Student: I have two sequences to work from, the target and a small helical binder designed against it.
Target, copper resistance protein CopC from Alphaproteobacteria (possibly one domain of it): MRRILLALTLVASLSAPVLAHPKLLSASPAADATVTTAPRTLVLNFSETLLAPMSGAELTMIMPGMAAHVIPTKTSVGADGRSLVLTLAAPLPRGQYQVAWHVVSADTHRVTGSYKIQVG
Starting binder, a 75-residue minibinder: SIRQAIQRFHMIYNQAMPEEERREFEEFERRYESGELSDEEAERILRRFRRKGRRAYREVYGEEALRRAAAEEAQ

Co-folded model of the target and the binder:
């Protein structure tokens, strides 16, 4: 009786947390923000450690009625292992941009998402 | 149309240009949108900006990236 109850309690206590899926916690510039200073770096912060070879983001300039243009960036996982850092070769001019990201957490969960920013 | 060509230049090349050239292009955009420039005048001006934009893009992103950008603009 006591051994069975302890086993059930331990199993329940060892249940994987619901937060195993990586989530975008914050971004710089903030998701859906309008900024007046042209950024040279975009940072996306996640809830889980990322697998660098499987994680990345793409930056596109968007304009209604026009095909989007991909802005070349260098993308890396930050030193904390939980962020994507997009490094720009030049500051972003005024316009609307979409950040499309895809991440794989160290425990192999795959998540994608996107957000927009406005410069100027 | 010249309007679409100006918008496509903005999307592709403006971000690679030095700040002074970027401001000059944006002033050109403003003059065209306000009706100060005919389509013919705007085409001549845009041709000059294309040379500047392609040079700047090459300097910032390199030759391979420029080839892809130029192909994109021609579409």
Where does the binder sit?

Tutor: On the target, the site is mostly loops: a methionine-rich stretch (Met61, Ile62, Met63, Met66) running into Ala67, Ala68 and His69, then Ile71 and Pro72, and a second stretch from Leu88 to Arg94 that includes Pro91 and Pro93. In the binder, helix 1 does most of the work. Its Met11 covers Met61, Ile62, Met63, Met66, Ala68 and His69; Gln7 and Arg8 lie nearby, Ile12 meets His69, and Gln15 meets Ile71 and Pro93. Val60 and Tyr61 on helix 3 add contacts to Ala89 and Pro72, and Glu72 on helix 4 hydrogen-bonds to His69. Every structure and every binding result we discuss comes from computation, not from the bench.

Student: The starting binder is our baseline, then. First swap: arginine in place of Glu27, on helix 2, where the glutamate has no steady target contact. Does the mutant gain or lose predicted affinity?

Tutor: Neither; predicted affinity is about unchanged, so the baseline stays. Arg27 finds no steady contact either. Reversing the charge probably matters little because the position is away from the interface.

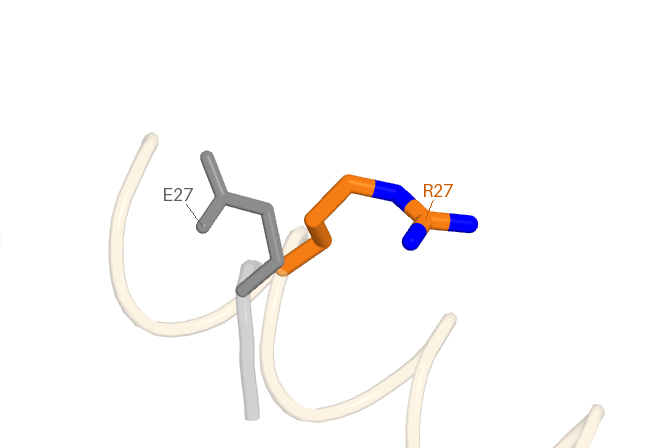
Arginine in place of Glu27, with the old side chain gray, the new one orange and no target residue close enough to be drawn in blue. Here and below, any dashes link polar atoms that lie close in one sampled model; only those that persist from model to model count as bonds in the text.

Student: Next, a double mutant on helix 1: leucine in place of Ile12, which touches the target's His69, and histidine in place of Gln15, which touches Ile71 and Pro93. How does it bind compared with the baseline?

Tutor: More weakly, by prediction, so the baseline stays. The model doesn't settle on a reliable placement for this mutant, so there are no new contacts to explain the loss, and the two swaps can't be told apart here.

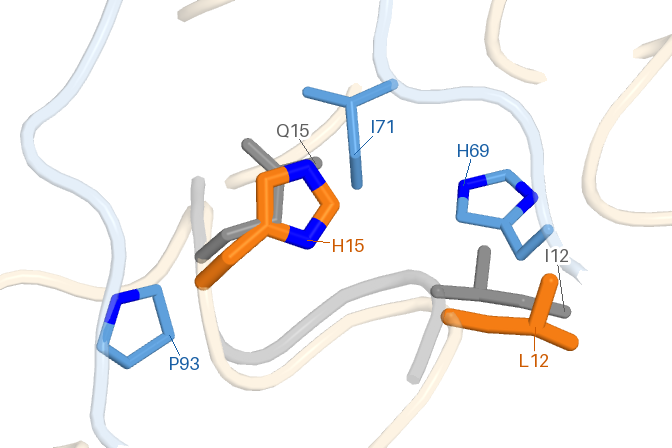
Leucine in place of Ile12 and histidine in place of Gln15, near the target's His69, Ile71 and Pro93.

Student: Now lysine in place of Glu26 on helix 2, which just grazes the target's Arg94, together with isoleucine in place of Tyr57 on helix 3, which has only slight contact with His69 and Pro72. Is the target held more firmly than by the baseline?

Tutor: No, much less firmly, according to the prediction, and the baseline stays. Again the placement is unreliable. Lysine may put a second positive charge near Arg94, and isoleucine gives up an aromatic ring, but the pair doesn't show which swap does the damage.

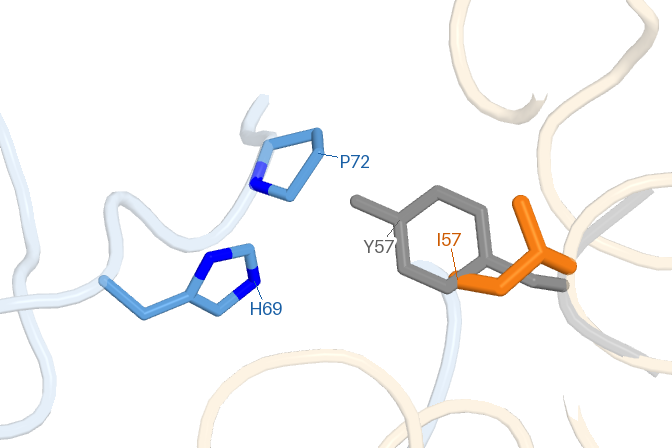
Isoleucine in place of Tyr57, laid onto the earlier design's pose, near the target's His69 and Pro72.

Student: Back to helix 1. Tyrosine replaces His10, which only brushes the target's Met61 and Arg94, and leucine replaces Met11, the residue with the broadest contacts. What's the verdict?

Tutor: Neutral: predicted binding is about level, and the baseline stays. The binder shifts on the target. Leu11 keeps Met61 and Met63 and reaches Pro93, but loses Ile62, Met66, Ala68 and His69, while Tyr10 only grazes Pro93. Gln7 lets go of both its methionines; Asn14 now meets Pro93, and Gln15 trades Pro93 for Leu88 and a hydrogen bond to the backbone of Ala89. Gains and losses may simply offset each other.

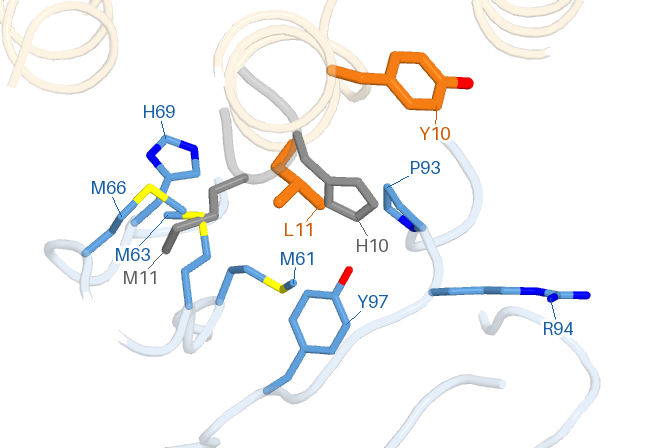
Tyrosine in place of His10 and leucine in place of Met11, near target residues including Met61, Met63, His69, Pro93 and Arg94.

Student: What happens to predicted binding when the binder carries tyrosine in place of Ile12, the residue against His69?

Tutor: It probably deteriorates, and the baseline stays. No trustworthy placement emerges, so the contacts can't say why. One inference is that the ring is too bulky for the space isoleucine fills.

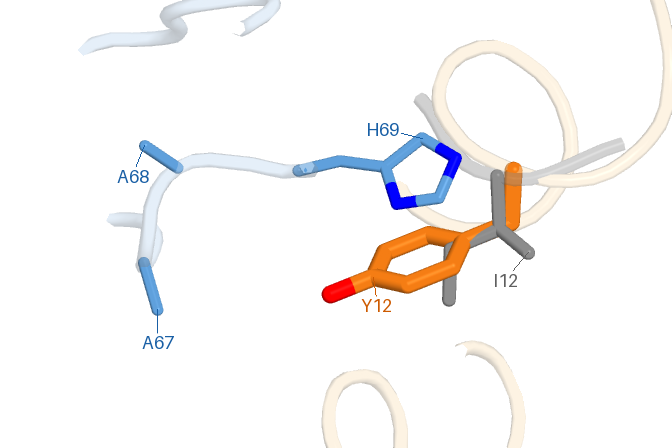
Tyrosine in place of Ile12, near the target's Ala67, Ala68 and His69.

Student: Leucine in place of Ile12 again, this time with isoleucine in place of Asn14, one helix turn beyond position 10 and barely in reach of Pro93. Stronger, weaker or no change?

Tutor: No change, or close to it, in the predictions; the baseline stays. Leu12 still meets His69, and Ile14 now sits firmly against Pro93, greasy side chain on greasy ring. Gln15 gains a hydrogen bond to the backbone of Ala90 but loses Ile71, Met11 loses Ile62, and Val60 loses Ala89. The new proline contact may be paying for losses elsewhere.

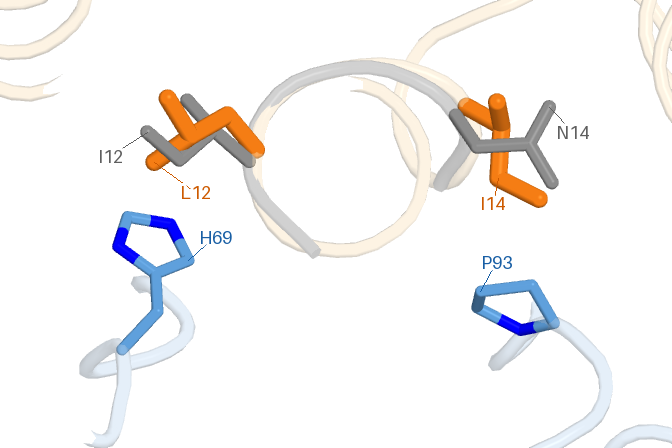
Leucine in place of Ile12 and isoleucine in place of Asn14, near the target's His69 and Pro93.

Student: Tyrosine in place of His10 on its own, then, with Met11 left alone. The histidine only brushes Met61 and Arg94. Does this mutant gain or lose affinity?

Tutor: It gains, and by a large margin in the predictions, so it becomes the new baseline. Tyr10 packs against Met61, Pro93 and Arg94 and hydrogen-bonds to the backbone of Arg94. Arg8 also picks up Ala67, while Gln15 loses Ile71. Tyrosine likely suits the spot because it offers both a broad aromatic face and a polar hydroxyl. The same swap came out level alongside Leu11, which suggests that leucine was costing something.

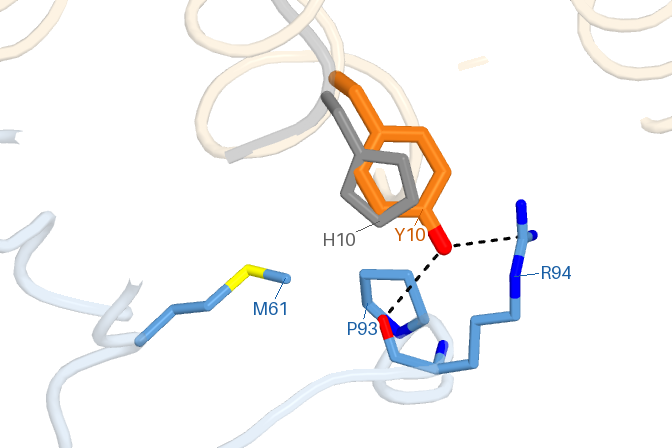
Tyrosine in place of His10, near the target's Met61, Pro93 and Arg94.

Student: On that new baseline, methionine replaces Gln7, which lies on Met63 and Met66, and leucine replaces Asn14, which hardly reaches Pro93. How does the mutant compare?

Tutor: It is predicted to bind much more tightly, and it becomes the baseline. Met7 keeps the same two methionines, Leu14 packs on Pro93, and Arg22 on helix 2 now hydrogen-bonds to the backbone of Pro91. Both swaps put a greasy side chain against a greasy surface, which is a plausible reason, though the gain belongs to the pair.

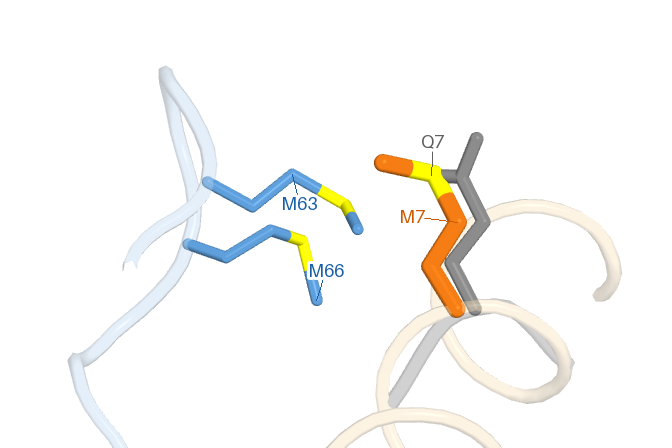
Methionine in place of Gln7, near the target's Met63 and Met66.

Student: Leucine in place of Ile12 once more, now alone on this baseline. Isoleucine touches His69. Does leucine leave the target bound more firmly?

Tutor: No, less firmly, by prediction; the baseline stays. Leu12 still touches His69, but Glu72 no longer packs there. The two side chains are equally greasy, so the difference is probably one of shape.

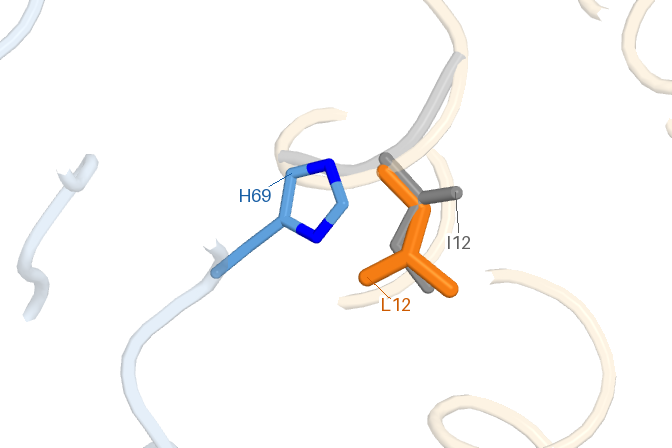
Leucine in place of Ile12, near the target's His69.

Student: What's the verdict on tryptophan in place of Tyr10? The tyrosine packs on Met61 and Pro93 and hydrogen-bonds to the backbone of Arg94.

Tutor: Unfavourable, with much weaker predicted binding, so the baseline stays. Trp10 packs on Met61 and Met63 but loses Pro93 and the hydrogen bond. Met11 loses His69, Leu14 loses Pro93, and Gln15 loses its hydrogen bond to the backbone of Ala90. New contacts from Tyr57, Val60 and Glu72 don't compensate. The larger ring probably doesn't fit where tyrosine does.

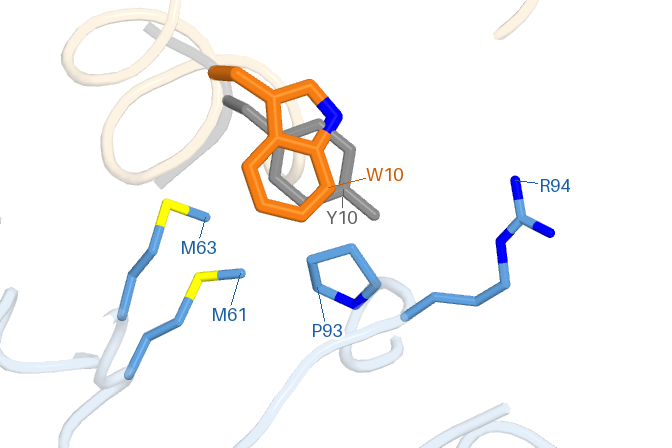
Tryptophan in place of Tyr10, near the target's Met61, Met63, Pro93 and Arg94.

Student: What happens to predicted binding with glutamate in place of Arg22, the helix 2 residue bonded to the backbone of Pro91?

Tutor: It probably deteriorates, and the baseline stays. Glu22 has no steady target contact, and Leu14 comes away from Pro93, though Val60 gains Ala89. Changing positive to negative is the likely problem, with the target's own Arg94 not far along the same loop.

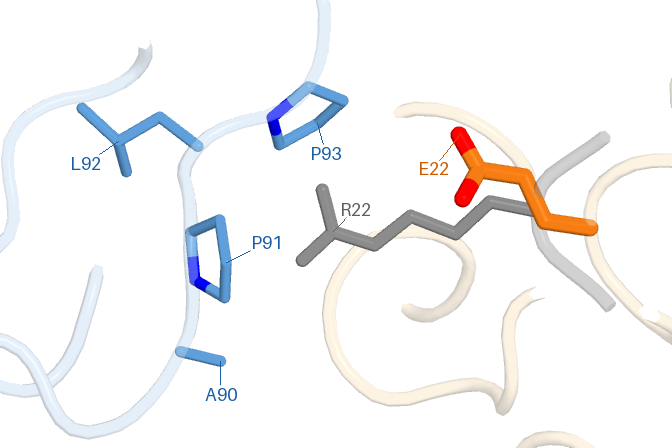
Glutamate in place of Arg22, near the target's Ala90, Pro91, Leu92 and Pro93.

Student: And lysine in place of that same Arg22, keeping the charge but risking the same hydrogen bond? Which bin?

Tutor: No change to speak of, as predicted, so the baseline stays. That is odd on contacts alone: Lys22 makes none that is steady, Met7 loses Met66, Leu14 loses Pro93, and Gln15 loses Leu92. Beside the glutamate result, it hints that positive charge matters more here than the particular bond.

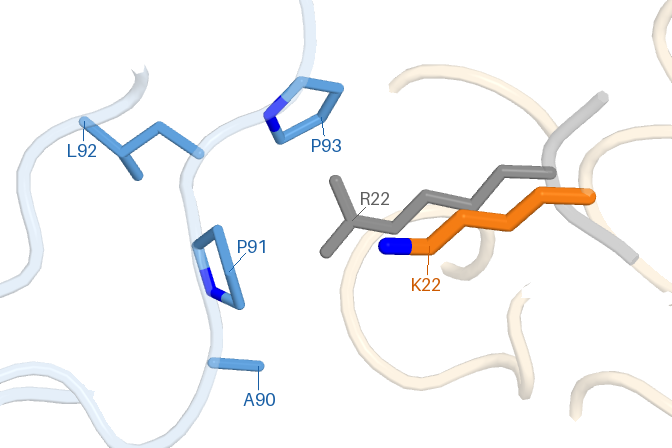
Lysine in place of Arg22, near the target's Ala90, Pro91, Leu92 and Pro93.

Student: Leucine in place of Ile12, which touches His69, now joined by leucine in place of Phe28 on helix 2, which has no steady target contact. Gain or loss?

Tutor: A large predicted loss of affinity; the baseline stays. Leu12 keeps His69 and Leu28 touches nothing on the target, but Met11 loses His69, Leu14 loses Pro93, and Gln15 loses its bond to Ala90, with only Val60 gaining Ala89. Leu12 alone did less harm, so losing the phenylalanine's ring may add to it, perhaps by loosening the binder's own packing.

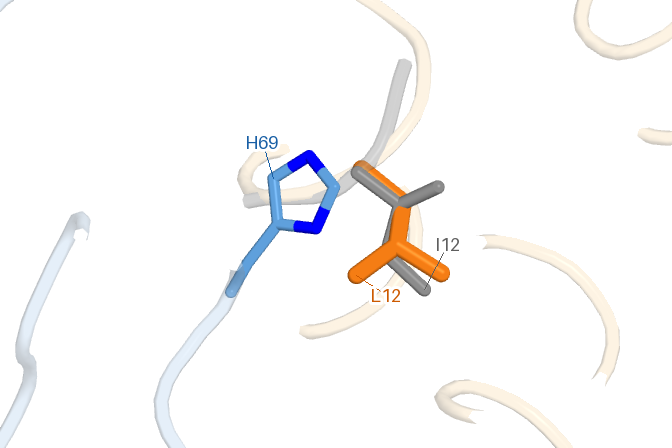
Leucine in place of Ile12, from the mutant that also carries leucine in place of Phe28, near the target's His69.

Student: How does a mutant with histidine in place of Ile12 bind, given that isoleucine rests on His69?

Tutor: Much more weakly than the baseline, by prediction, so the baseline stays. His12 still touches His69, but Leu14 loses Pro93, Gln15 loses Leu92, and Arg22 loses its bond to Pro91. A polar ring is probably a poor substitute for a compact greasy side chain.

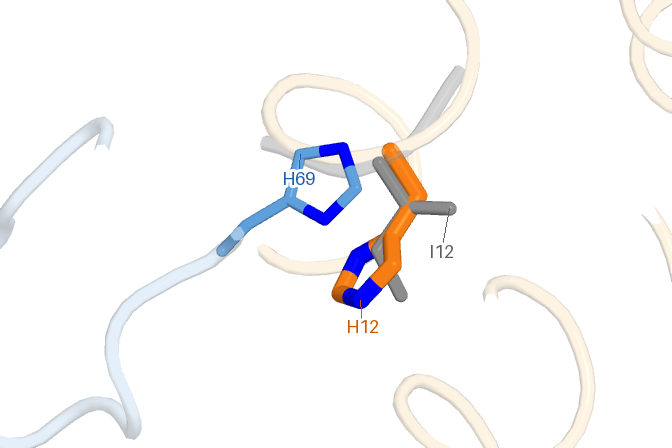
Histidine in place of Ile12, near the target's His69.

Student: I'm curious about leucine in place of Ile12 paired with arginine in place of Glu27. Isoleucine touches His69; the glutamate has no steady contact. Is the target bound more firmly?

Tutor: No, less firmly in the predictions, and the baseline stays. Leu12 holds His69, Arg27 touches nothing steadily, and Leu14 loses Pro93. Leu12 alone was also worse, and Arg27 was neutral on the starting design, so the leucine is the likelier culprit.

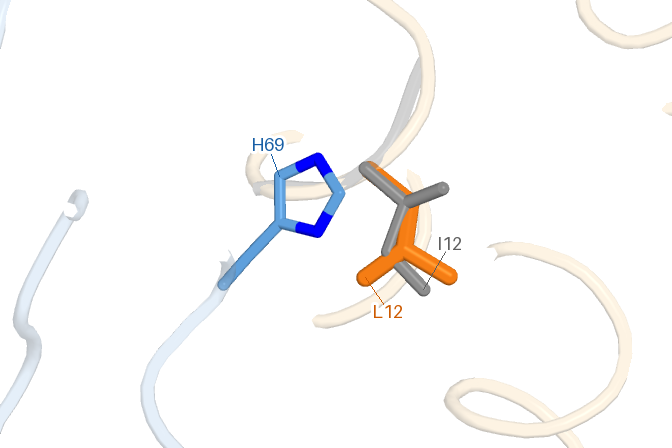
Leucine in place of Ile12, from the mutant that also carries arginine in place of Glu27, near the target's His69.

Student: What's the verdict on leucine in place of Glu72, the helix 4 residue that packs on His69 and hydrogen-bonds to it?

Tutor: Unfavourable, with far weaker predicted binding; the baseline stays. The mutant has no dependable placement. Leucine can't form a side-chain hydrogen bond and carries no charge, which probably costs the binder its polar partner for His69.

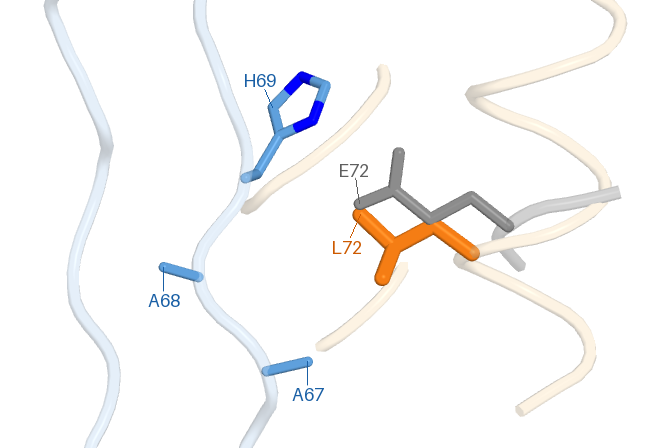
Leucine in place of Glu72, near the target's Ala67, Ala68 and His69.

Student: Serine in place of Met11, with its wide reach from Met61 to His69, plus glutamine in place of Arg22, bonded to the backbone of Pro91. What happens to binding?

Tutor: It probably deteriorates badly, and the baseline stays. Ser11 keeps only Met61 and Met63, and Gln22 has no steady contact. Leu14 loses Pro93, and Gln15 loses Ala90. Serine is small and polar where methionine was long and greasy, a likely cause, but the share due to Gln22 is unknown.

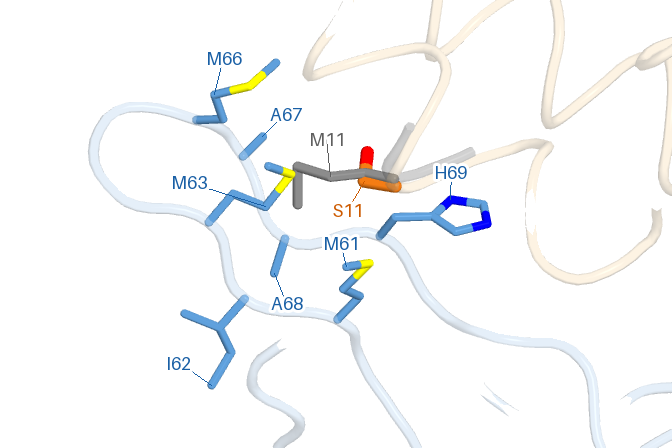
Serine in place of Met11, near target residues including Met61, Ile62, Met63, Met66 and His69.

Student: So which design comes out on top?

Tutor: The one with Met7, Tyr10 and Leu14, predicted to bind far more strongly than the starting binder.
Final binder: SIRQAIMRFYMIYLQAMPEEERREFEEFERRYESGELSDEEAERILRRFRRKGRRAYREVYGEEALRRAAAEEAQ

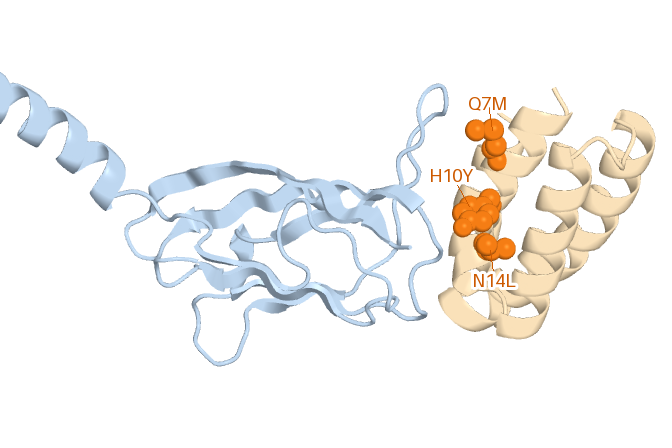
The whole final complex, with the target pale blue, the binder pale orange and the side chains that differ from the start shown as orange spheres.

Student: What does this target want from a binder?

Tutor: The predictions favor a greasy first helix with a few well-placed polar groups. Position 10 carries much of the interface and wants tyrosine, which packs on Met61 and Pro93 and bonds to the backbone of Arg94; tryptophan is too much. Position 11 wants methionine, long enough to span Met61 to His69. Leucine and serine look poorer there, though both were tried only alongside other swaps. Position 12 wants isoleucine against His69: leucine, tyrosine and histidine never beat it.

Positions 7 and 14 seem to like greasy side chains, methionine over Met63 and Met66 and leucine on Pro93, but their benefit was seen only as a pair. Gln15 is worth keeping for its contacts around Ala90 to Pro93, though its replacement was never tested alone. Position 22 should stay positive, as arginine or lysine, and not become acidic. Position 72 should keep its glutamate for His69. Position 27 tolerates a change of charge. Be wary of altering Glu26, Tyr57 or Phe28: mutants carrying those swaps fared badly, even though the residues touch the target little or not at all, and none was isolated.